Researcher: This site on a PadR family transcriptional regulator from Pseudonocardiales mixes nonpolar helix and loop surfaces with arginines and a histidine. How does a nanobody cover the greasy parts while accommodating the polar ones?

The target sequence is: MTVQTQAVLHALLADPTAELYGLEIAERTNLLPGSTYPILTRLLEAGWIQDRWEEVDPHDERRPRRRYYRLTEDGAASAREALRKTTKSLAESLPLWNATVEGTS

The starting nanobody, numbered sequentially along its chain, is: QVQLVETGGGLVQPGGSLRLSCTASGFISEYLIMTWYRQAPGKQRELVAVIIGDDGTTNYTDSVRGRFTISRDNTKNMVYLQMNSLKPEDTAVYYCNVVIFNSWGQGTQVTVSS

This is the structural model for those sequences.
């Protein structure tokens, strides 16, 4: 799992009940939209997130409809497990990890 | 990328205390690994303390164990390093870091001198 994918998952898990649109996710992760949307597409295909299109105003106020994303219940559980696993692996590579985990003083 | 700003450094006498703060601009989830490093003049940067977000597990280098405490407040996007019983050998620039992003701040100077 890439660092960029982890960043998107962290952003969604910060408030799992919130709906975020694509540019908002890109801003929170400091990723370019070209990096963000392929990640969102893969998460949609995996069923980790779901989308909703903004309701279009029938008047002629023209701006692009926003596509909102949020974690599904199963997606939130999967994201938490994936991040926990990556965090454990990364923590085990740090020089200080084993000294504390083994309980030595 | 997350931007980090360290504050709370200063000049303190041996045996004194300081509390360093690291403010993250952007968001931090509870699953991130946050660290403090320090770099004394003429030495390599060394890892001082680590906190793992999801269970709050901490670790410290031996020279600070029992004297320093790392903590975090996710509601304020803050990480702290409480430093007690300071010694002259603790004199360094202290940096916070978010491990997965390899993001660093400018550092804050801590000087322990009589």
């Amino acid at each position: 799992m890439t660092v960029q994918t982890q960043a998107v998952l962290h952003a969604l898990l910060a408030d799992p009940t919130a709906e975020l649109y694509g540019l908002e996710i890109a801003e929170r992760t400091n990723l370019l939209p070209g990096s963000t949307y392929p990640i969102l597409t893969r998460l949609l295909e995996a069923g980790w997130i779901q989308d909703r299109w903004e309701e279009v105003d029938p008047h002629d106020e023209r701006r692009p409809r926003r596509r909102y994303y949020r974690l599904t219940e199963d997606g939130a559980a999967s994201a938490r497990e994936a991040l926990r696993k990556t965090t454990k692996s990364l923590a085990e590579s740090l020089p200080l990890w084993n000294a504390t985990v083994e309980g030595t003083s | 990328q997350v931007q980090l700003v360290e504050t709370g450094g200063g000049l303190v006498q041996p045996g004194g205390s300081l509390r360093l703060s690291c403010t993250a601009s952007g968001f931090i989830s509870e699953y991130l690994i946050m660290t403090w490093y320090r770099q004394a003049p003429g030495k390599q940067r060394e890892l001082v303390a680590v906190i793992i977000g999801d269970d709050g597990t901490t670790n410290y280098t031996d020279s600070v164990r029992g004297r320093f405490t790392i903590s975090r407040d996710n509601t304020k996007n803050m990480v702290y390093l409480q430093m007690n019983s300071l010694k002259p050998e603790d004199t360094a620039v202290y940096y916070c870091n978010v491990v997965i992003f390899n993001s660093w701040g400018q550092g804050t100077q801590v000087t322990v001198s009589s």

Modeller: Its CDR1 and CDR3 lie mainly against target helices, while CDR2 and the framework also reach a hydrophobic target loop. None of these binders has been made or assayed, so all structures and binding outcomes are predictions. Each round starts from the best design so far, the working design, and is compared with it.

Researcher: The first round is I to W at position 100, where the CDR3 isoleucine rests against target Q6. What is the expected outcome?

Modeller: Probably diminished binding, so the working design stands. The variant cannot be placed reliably on the target, which leaves no contacts to interpret. Tryptophan may simply be too bulky here.

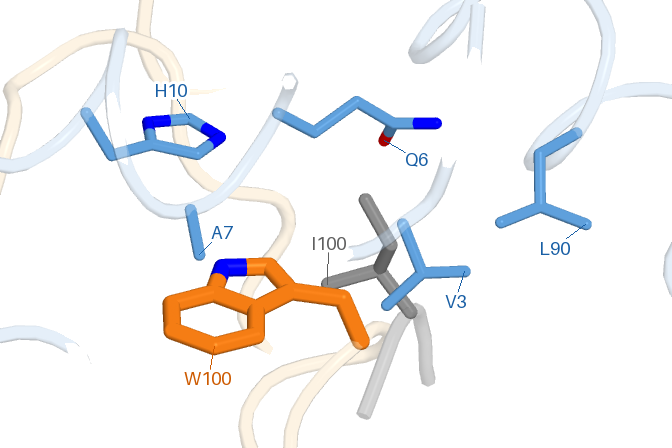
I to W at position 100 near target V3, Q6 and L90, with the old side chain gray, the new one orange and target residues blue. In every panel, a dashed line is a polar contact in that particular model; the description keeps to bonds found in a majority of the models.

Researcher: Next come Y to M at position 31 in CDR1 and T to I at position 57 in CDR2. The tyrosine touches target L13, R80 and L83, and the threonine target W97. Does the pair reduce affinity?

Modeller: No, predicted affinity stays about the same, and neither is carried forward. Methionine still covers target R80 and L83, so it may replace much of the ring's packing. Isoleucine only grazes target T104.

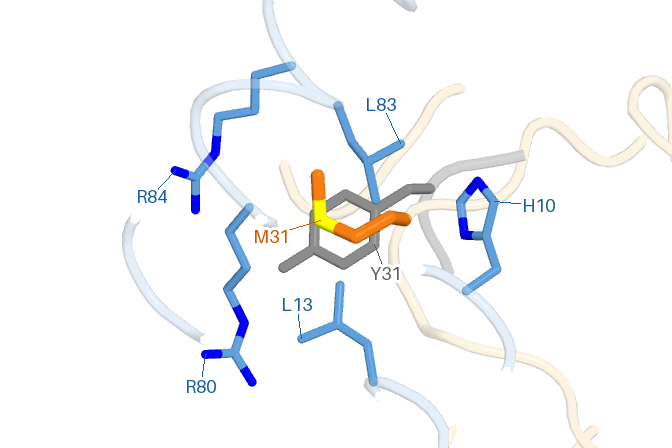
Y to M at position 31, beside target L13, R80 and L83.

Researcher: Take V to P at position 50 with I to L at position 100. The CDR2 valine brushes target L94 and L96, and the isoleucine meets target Q6. Should this variant bind worse?

Modeller: No, it is predicted to bind better and becomes the working design. Proline settles against target L94, while leucine reaches target V3 and L90 as well as Q6. Fuller nonpolar packing is a plausible reason, though this round cannot divide the credit.

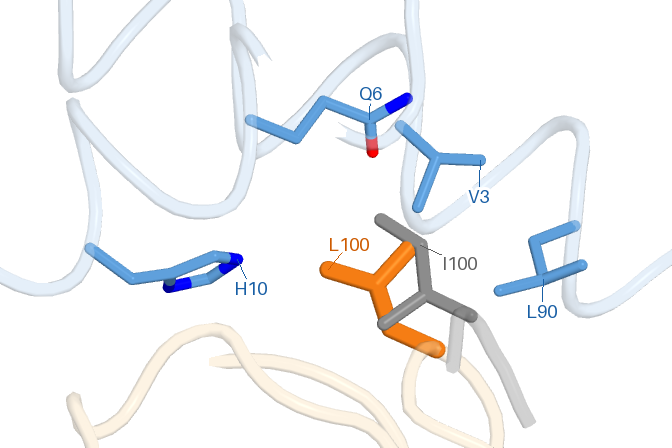
I to L at position 100, beside target V3, Q6 and L90.

Researcher: Binder Y31 now touches target L13, R80, L83 and R84, and hydrogen-bonds to R80. Does Y to S at position 31 leave binding intact?

Modeller: No, it impairs predicted binding and is dropped. Only the backbone hydrogen bond to target T87 survives at this position. Serine is probably too short to cover the leucines and arginine stems.

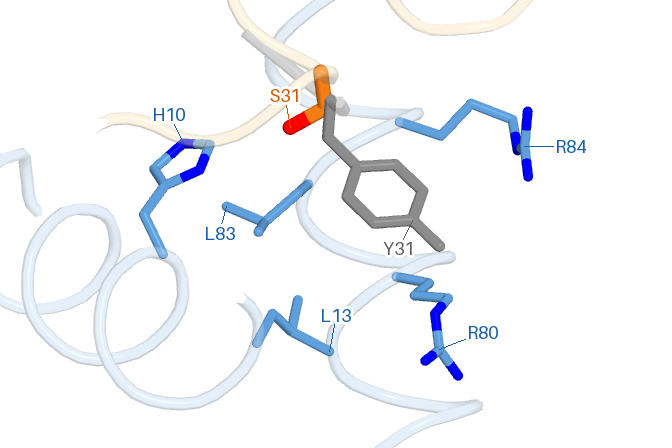
Y to S at position 31, with target L13, R80, L83 and R84.

Researcher: What is expected from L to Y at position 32 and N to L at position 59? The CDR1 leucine lies against target H10, and the CDR2 asparagine hydrogen-bonds to the backbone of target L96.

Modeller: Probably greatly diminished binding, so both are discarded. No dependable bound arrangement emerges. A leucine side chain cannot make that hydrogen bond, and tyrosine may crowd the histidine, but either could be responsible.

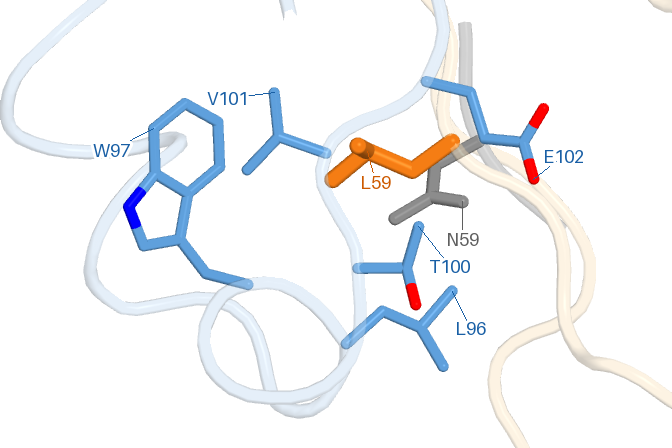
N to L at position 59, near target L96 and W97.

Researcher: Now D to E at position 54, L to I at position 100 and N to D at position 102. The CDR2 aspartate forms a salt bridge with target R84, the leucine touches target V3, Q6 and L90, and the CDR3 asparagine has no lasting partner. Do these reduce affinity?

Modeller: Yes, predicted affinity falls, and none is kept. Glutamate preserves the salt bridge and the new aspartate stays unengaged, but isoleucine loses target V3. That lost packing may contribute, although the substitutions are not separated here.

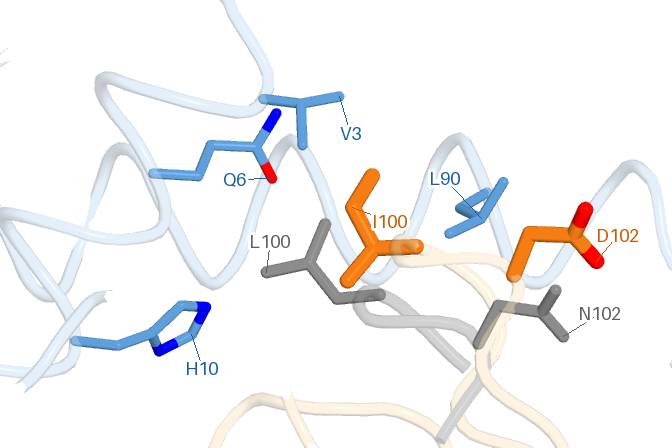
L to I at position 100 and N to D at position 102, with target V3, Q6 and L90.

Researcher: In CDR1, binder F27 leans on target A14 and R28. Should F to W at position 27 make binding worse?

Modeller: No, it is expected to bind about the same, so phenylalanine stays. The larger ring adds target A11 and L20, while binder L100 loses target L90. The gain and loss may offset each other.

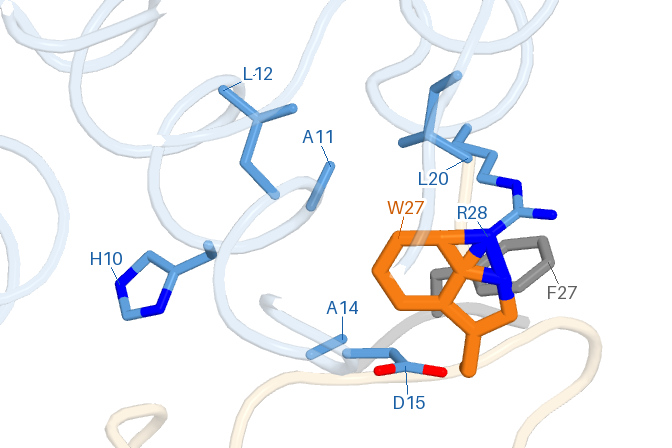
F to W at position 27, among target A11, A14, L20 and R28.

Researcher: Does L to I at position 100, on its own, leave binding intact? The leucine spans target V3, Q6 and L90.

Modeller: No, modelled binding weakens, and leucine is retained. Isoleucine touches only target Q6, and binder P50 and V99 lose target L94 and L90, respectively. The two isomers are equal in size, so shape probably matters: branching farther from the backbone seems to suit this patch.

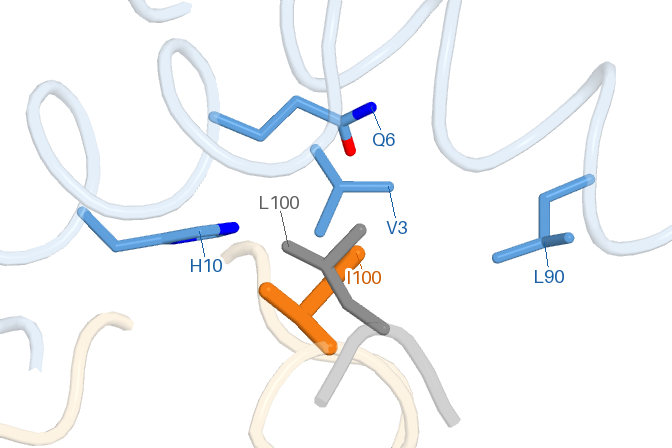
L to I at position 100, facing target V3, Q6 and L90.

Researcher: Consider S to V at position 29, I to T at position 52 and N to T at position 59. The CDR1 serine hydrogen-bonds to target H10, the CDR2 isoleucine covers target A91, and the asparagine bonds to the backbone of target L96. What outcome is expected?

Modeller: Probably much weaker binding, leaving the working design unchanged. The complex is too uncertain to describe. Valine lacks a hydroxyl, and the threonines alter packing and hydrogen-bond reach, so any of the three could contribute.

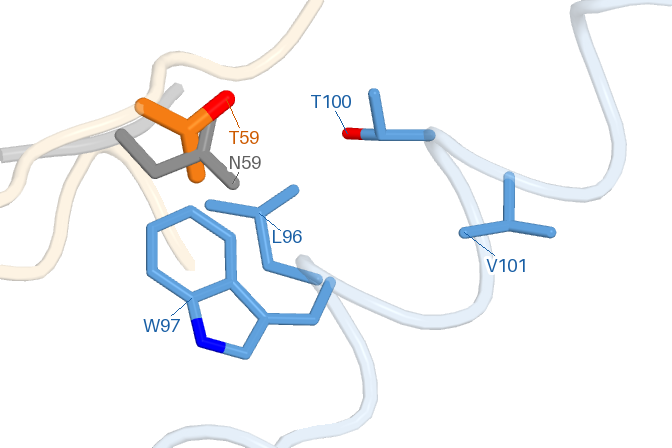
N to T at position 59, beside target L96 and W97.

Researcher: Within CDR1, take F to Y at position 27, S to T at position 29 and Y to M at position 31. The phenylalanine meets target A14 and R28, the serine target H10, and the tyrosine target L13, R80, L83 and R84. Do these reduce affinity?

Modeller: No, they raise predicted affinity greatly, and all enter the working design. Binder Y27 lies against target A11 and R28, and binder M31 against target R80 and L83. Binder T29 keeps the hydrogen bond to target H10 and adds target L13, plausibly through its extra methyl group. No single substitution can claim the gain from this round.

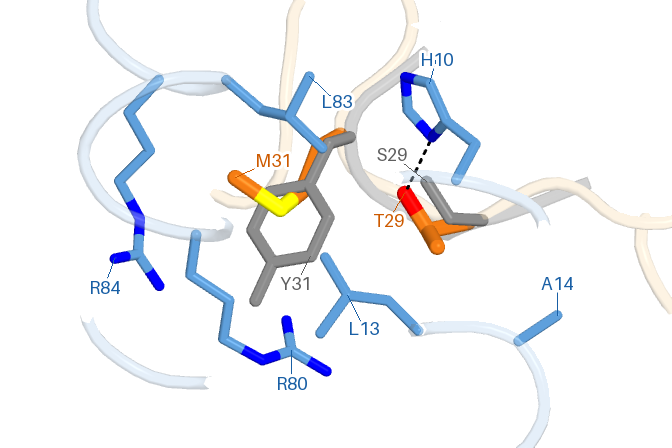
Y to M at position 31 and S to T at position 29, with target H10, L13, R80 and L83.

Researcher: Next are G to V at position 53, T to A at position 58 and L to F at position 100. The two CDR2 residues skim target T87 and V101, respectively, while the leucine contacts target V3, Q6 and L90. Should this bind worse?

Modeller: Yes, it is predicted to be worse and is set aside. Phenylalanine keeps leucine's partners, valine finds no stable partner and alanine grazes target W97. Binder L47 and V99 lose target P95 and L94, suggesting poorer seating against the loop.

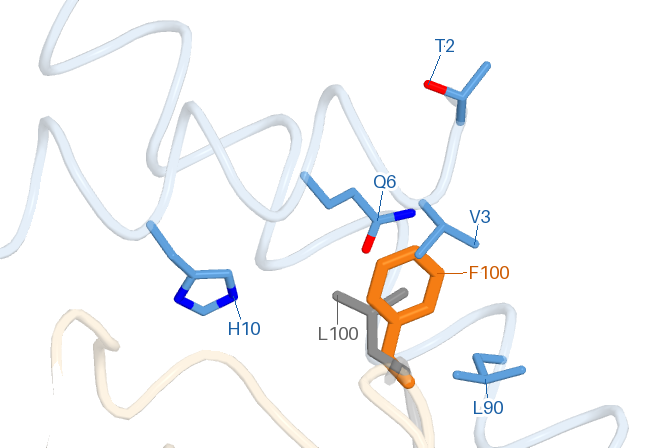
L to F at position 100, near target V3, Q6 and L90.

Researcher: Do I to F at position 28 and T to Y at position 58 leave binding intact? The CDR1 isoleucine only brushes target H10 and A14, and the threonine target V101.

Modeller: No, computed binding suffers, so neither stays. Phenylalanine hardly reaches target A14, while tyrosine meets target E102 and G103 and gains a hydrogen bond between its backbone and that of E102. These added contacts do not explain the decline.

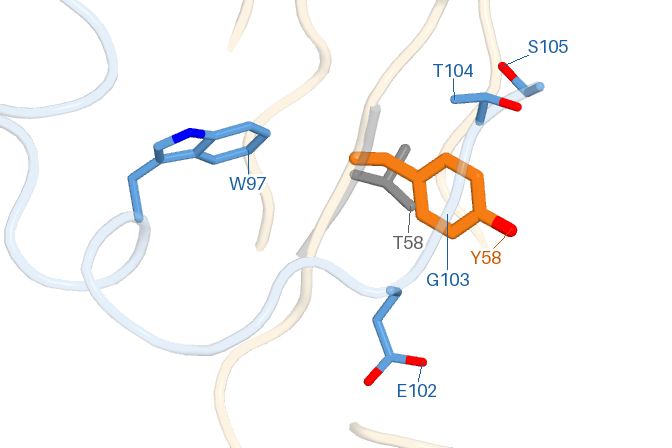
T to Y at position 58, alongside target W97, E102 and G103.

Researcher: What is expected from E to P at position 30 with M to Y at position 31? The CDR1 glutamate has no regular contact, and the methionine covers target R80 and L83.

Modeller: Probably unchanged binding, and the working design holds. Proline remains unengaged, while tyrosine adds target R84 and a hydrogen bond to target R80. The packing that methionine and tyrosine share may matter more than those extras.

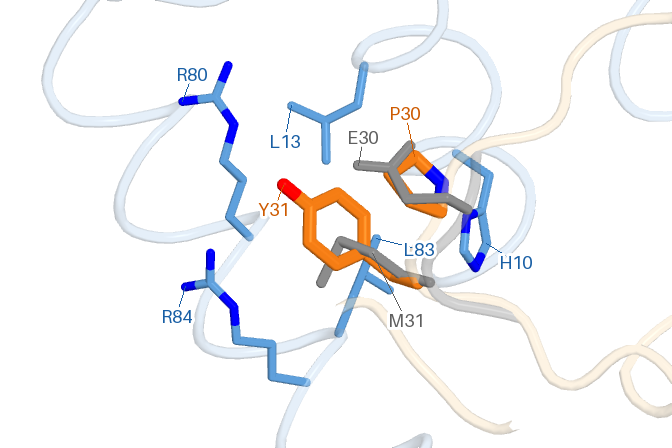
M to Y at position 31 and E to P at position 30, with target R80, L83 and R84.

Researcher: Do I to T at position 28 and I to V at position 33 reduce affinity? The first isoleucine skims target H10 and A14. The second, also in CDR1, sits against target T87, L90, A91 and L94.

Modeller: Yes, predicted affinity drops sharply, and both are rejected. Threonine engages target L13 and A14, but valine loses target L90 and L94. Binder Y27 also loses target R28, and binder T29 loses target H10, so the pair may unsettle much of CDR1.

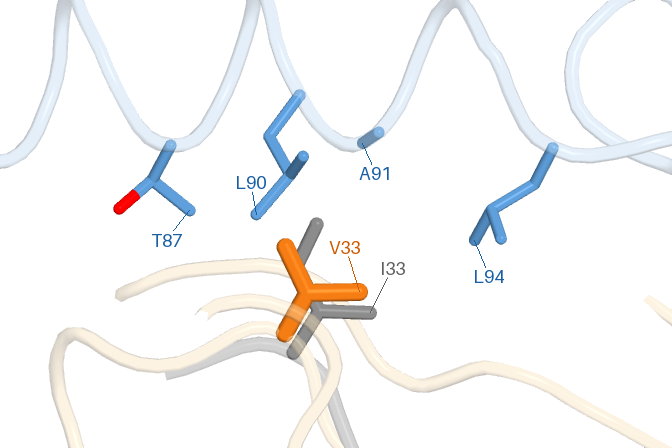
I to V at position 33, facing target T87, L90, A91 and L94.

Researcher: In CDR3, binder V99 contacts target L90 and L94. Should V to P at position 99 make binding worse?

Modeller: No, it is expected to bind better and joins the working design. Proline only brushes those leucines, and binder L100 loses target L90, but binder T29 gains a backbone hydrogen bond to target H10. Local packing does not explain the gain. Proline may instead restrain the loop in a favorable shape.

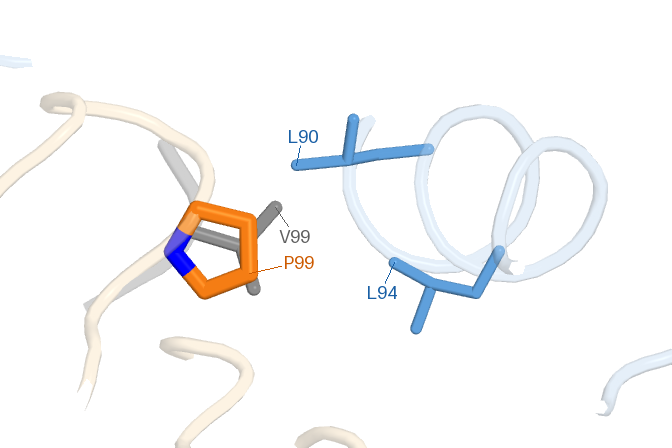
V to P at position 99, beside target L90 and L94.

Researcher: Take Y to H at position 27, T to I at position 29 and G to L at position 53. The tyrosine touches target A11 and R28, the threonine hydrogen-bonds to target H10, and the glycine grazes target T87. Does binding stay intact?

Modeller: No, predicted binding is severely impaired, so none is adopted. There is no trustworthy placement to inspect. A smaller ring, a missing threonine hydroxyl and bulk replacing glycine are all possible causes.

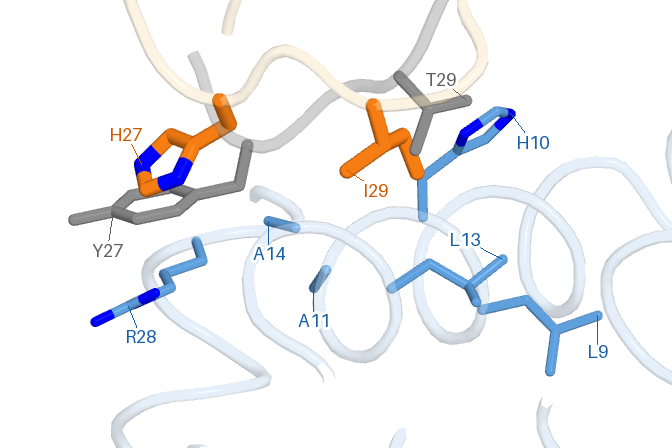
T to I at position 29 and Y to H at position 27, with target H10, A11, L13 and R28.

Researcher: What is expected from Y to F at position 27 alone, where the ring rests on target A11 and R28?

Modeller: Probably greatly diminished binding, so tyrosine stays. Phenylalanine keeps both partners, but binder T29 loses its backbone hydrogen bond to target H10. The tyrosine hydroxyl has no identified hydrogen-bond partner on the target, so it may help indirectly by positioning CDR1.

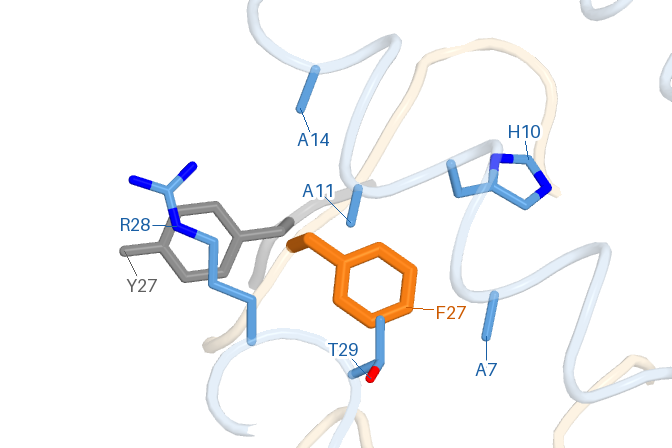
Y to F at position 27, near target H10, A11 and R28.

Researcher: Which design is best overall?

Modeller: The one carrying Y27, T29, M31, P50, P99 and L100. It is predicted to bind far better than the start, with a confidently modelled interface.

Its sequence is: QVQLVETGGGLVQPGGSLRLSCTASGYITEMLIMTWYRQAPGKQRELVAPIIGDDGTTNYTDSVRGRFTISRDNTKNMVYLQMNSLKPEDTAVYYCNVPLFNSWGQGTQVTVSS

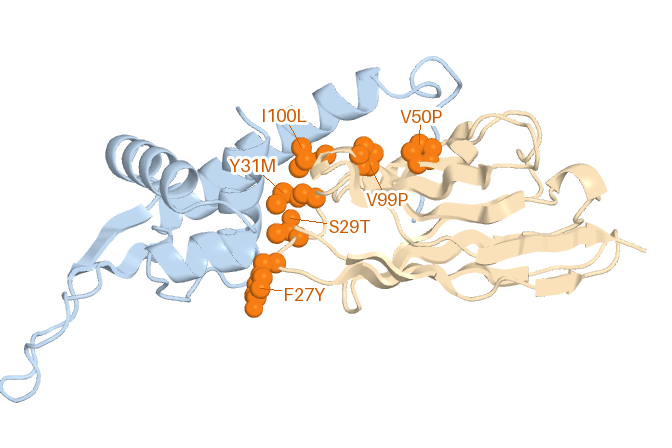
The whole final complex, with the target pale blue, the binder pale orange and side chains that differ from the start as orange spheres.

Researcher: What does this target want from a binder?

Modeller: In CDR1, the predictions favor tyrosine at position 27 against target A11 and R28, a small hydroxyl-bearing residue at 29 for target H10, and methionine or tyrosine at 31 across target R80 and L83. In CDR3, they favor proline at 99 and leucine at 100, the latter facing target V3 and Q6.

The favored design also holds binder I33, L47, P50 and I52 against the nonpolar target stretch from L90 to W97. Binder D54 pairs with target R84, and binder N59 bonds to the backbone of target L96, though none of these roles is isolated by a single substitution.

The predictions argue against serine at 31, isoleucine or tryptophan at 100, and removing the hydroxyl at 27. Combinations that shorten 33, make 29 nonpolar or replace the asparagine at 59 also fare badly. Side-chain shape and well-placed hydrogen bonds appear to matter more here than added bulk.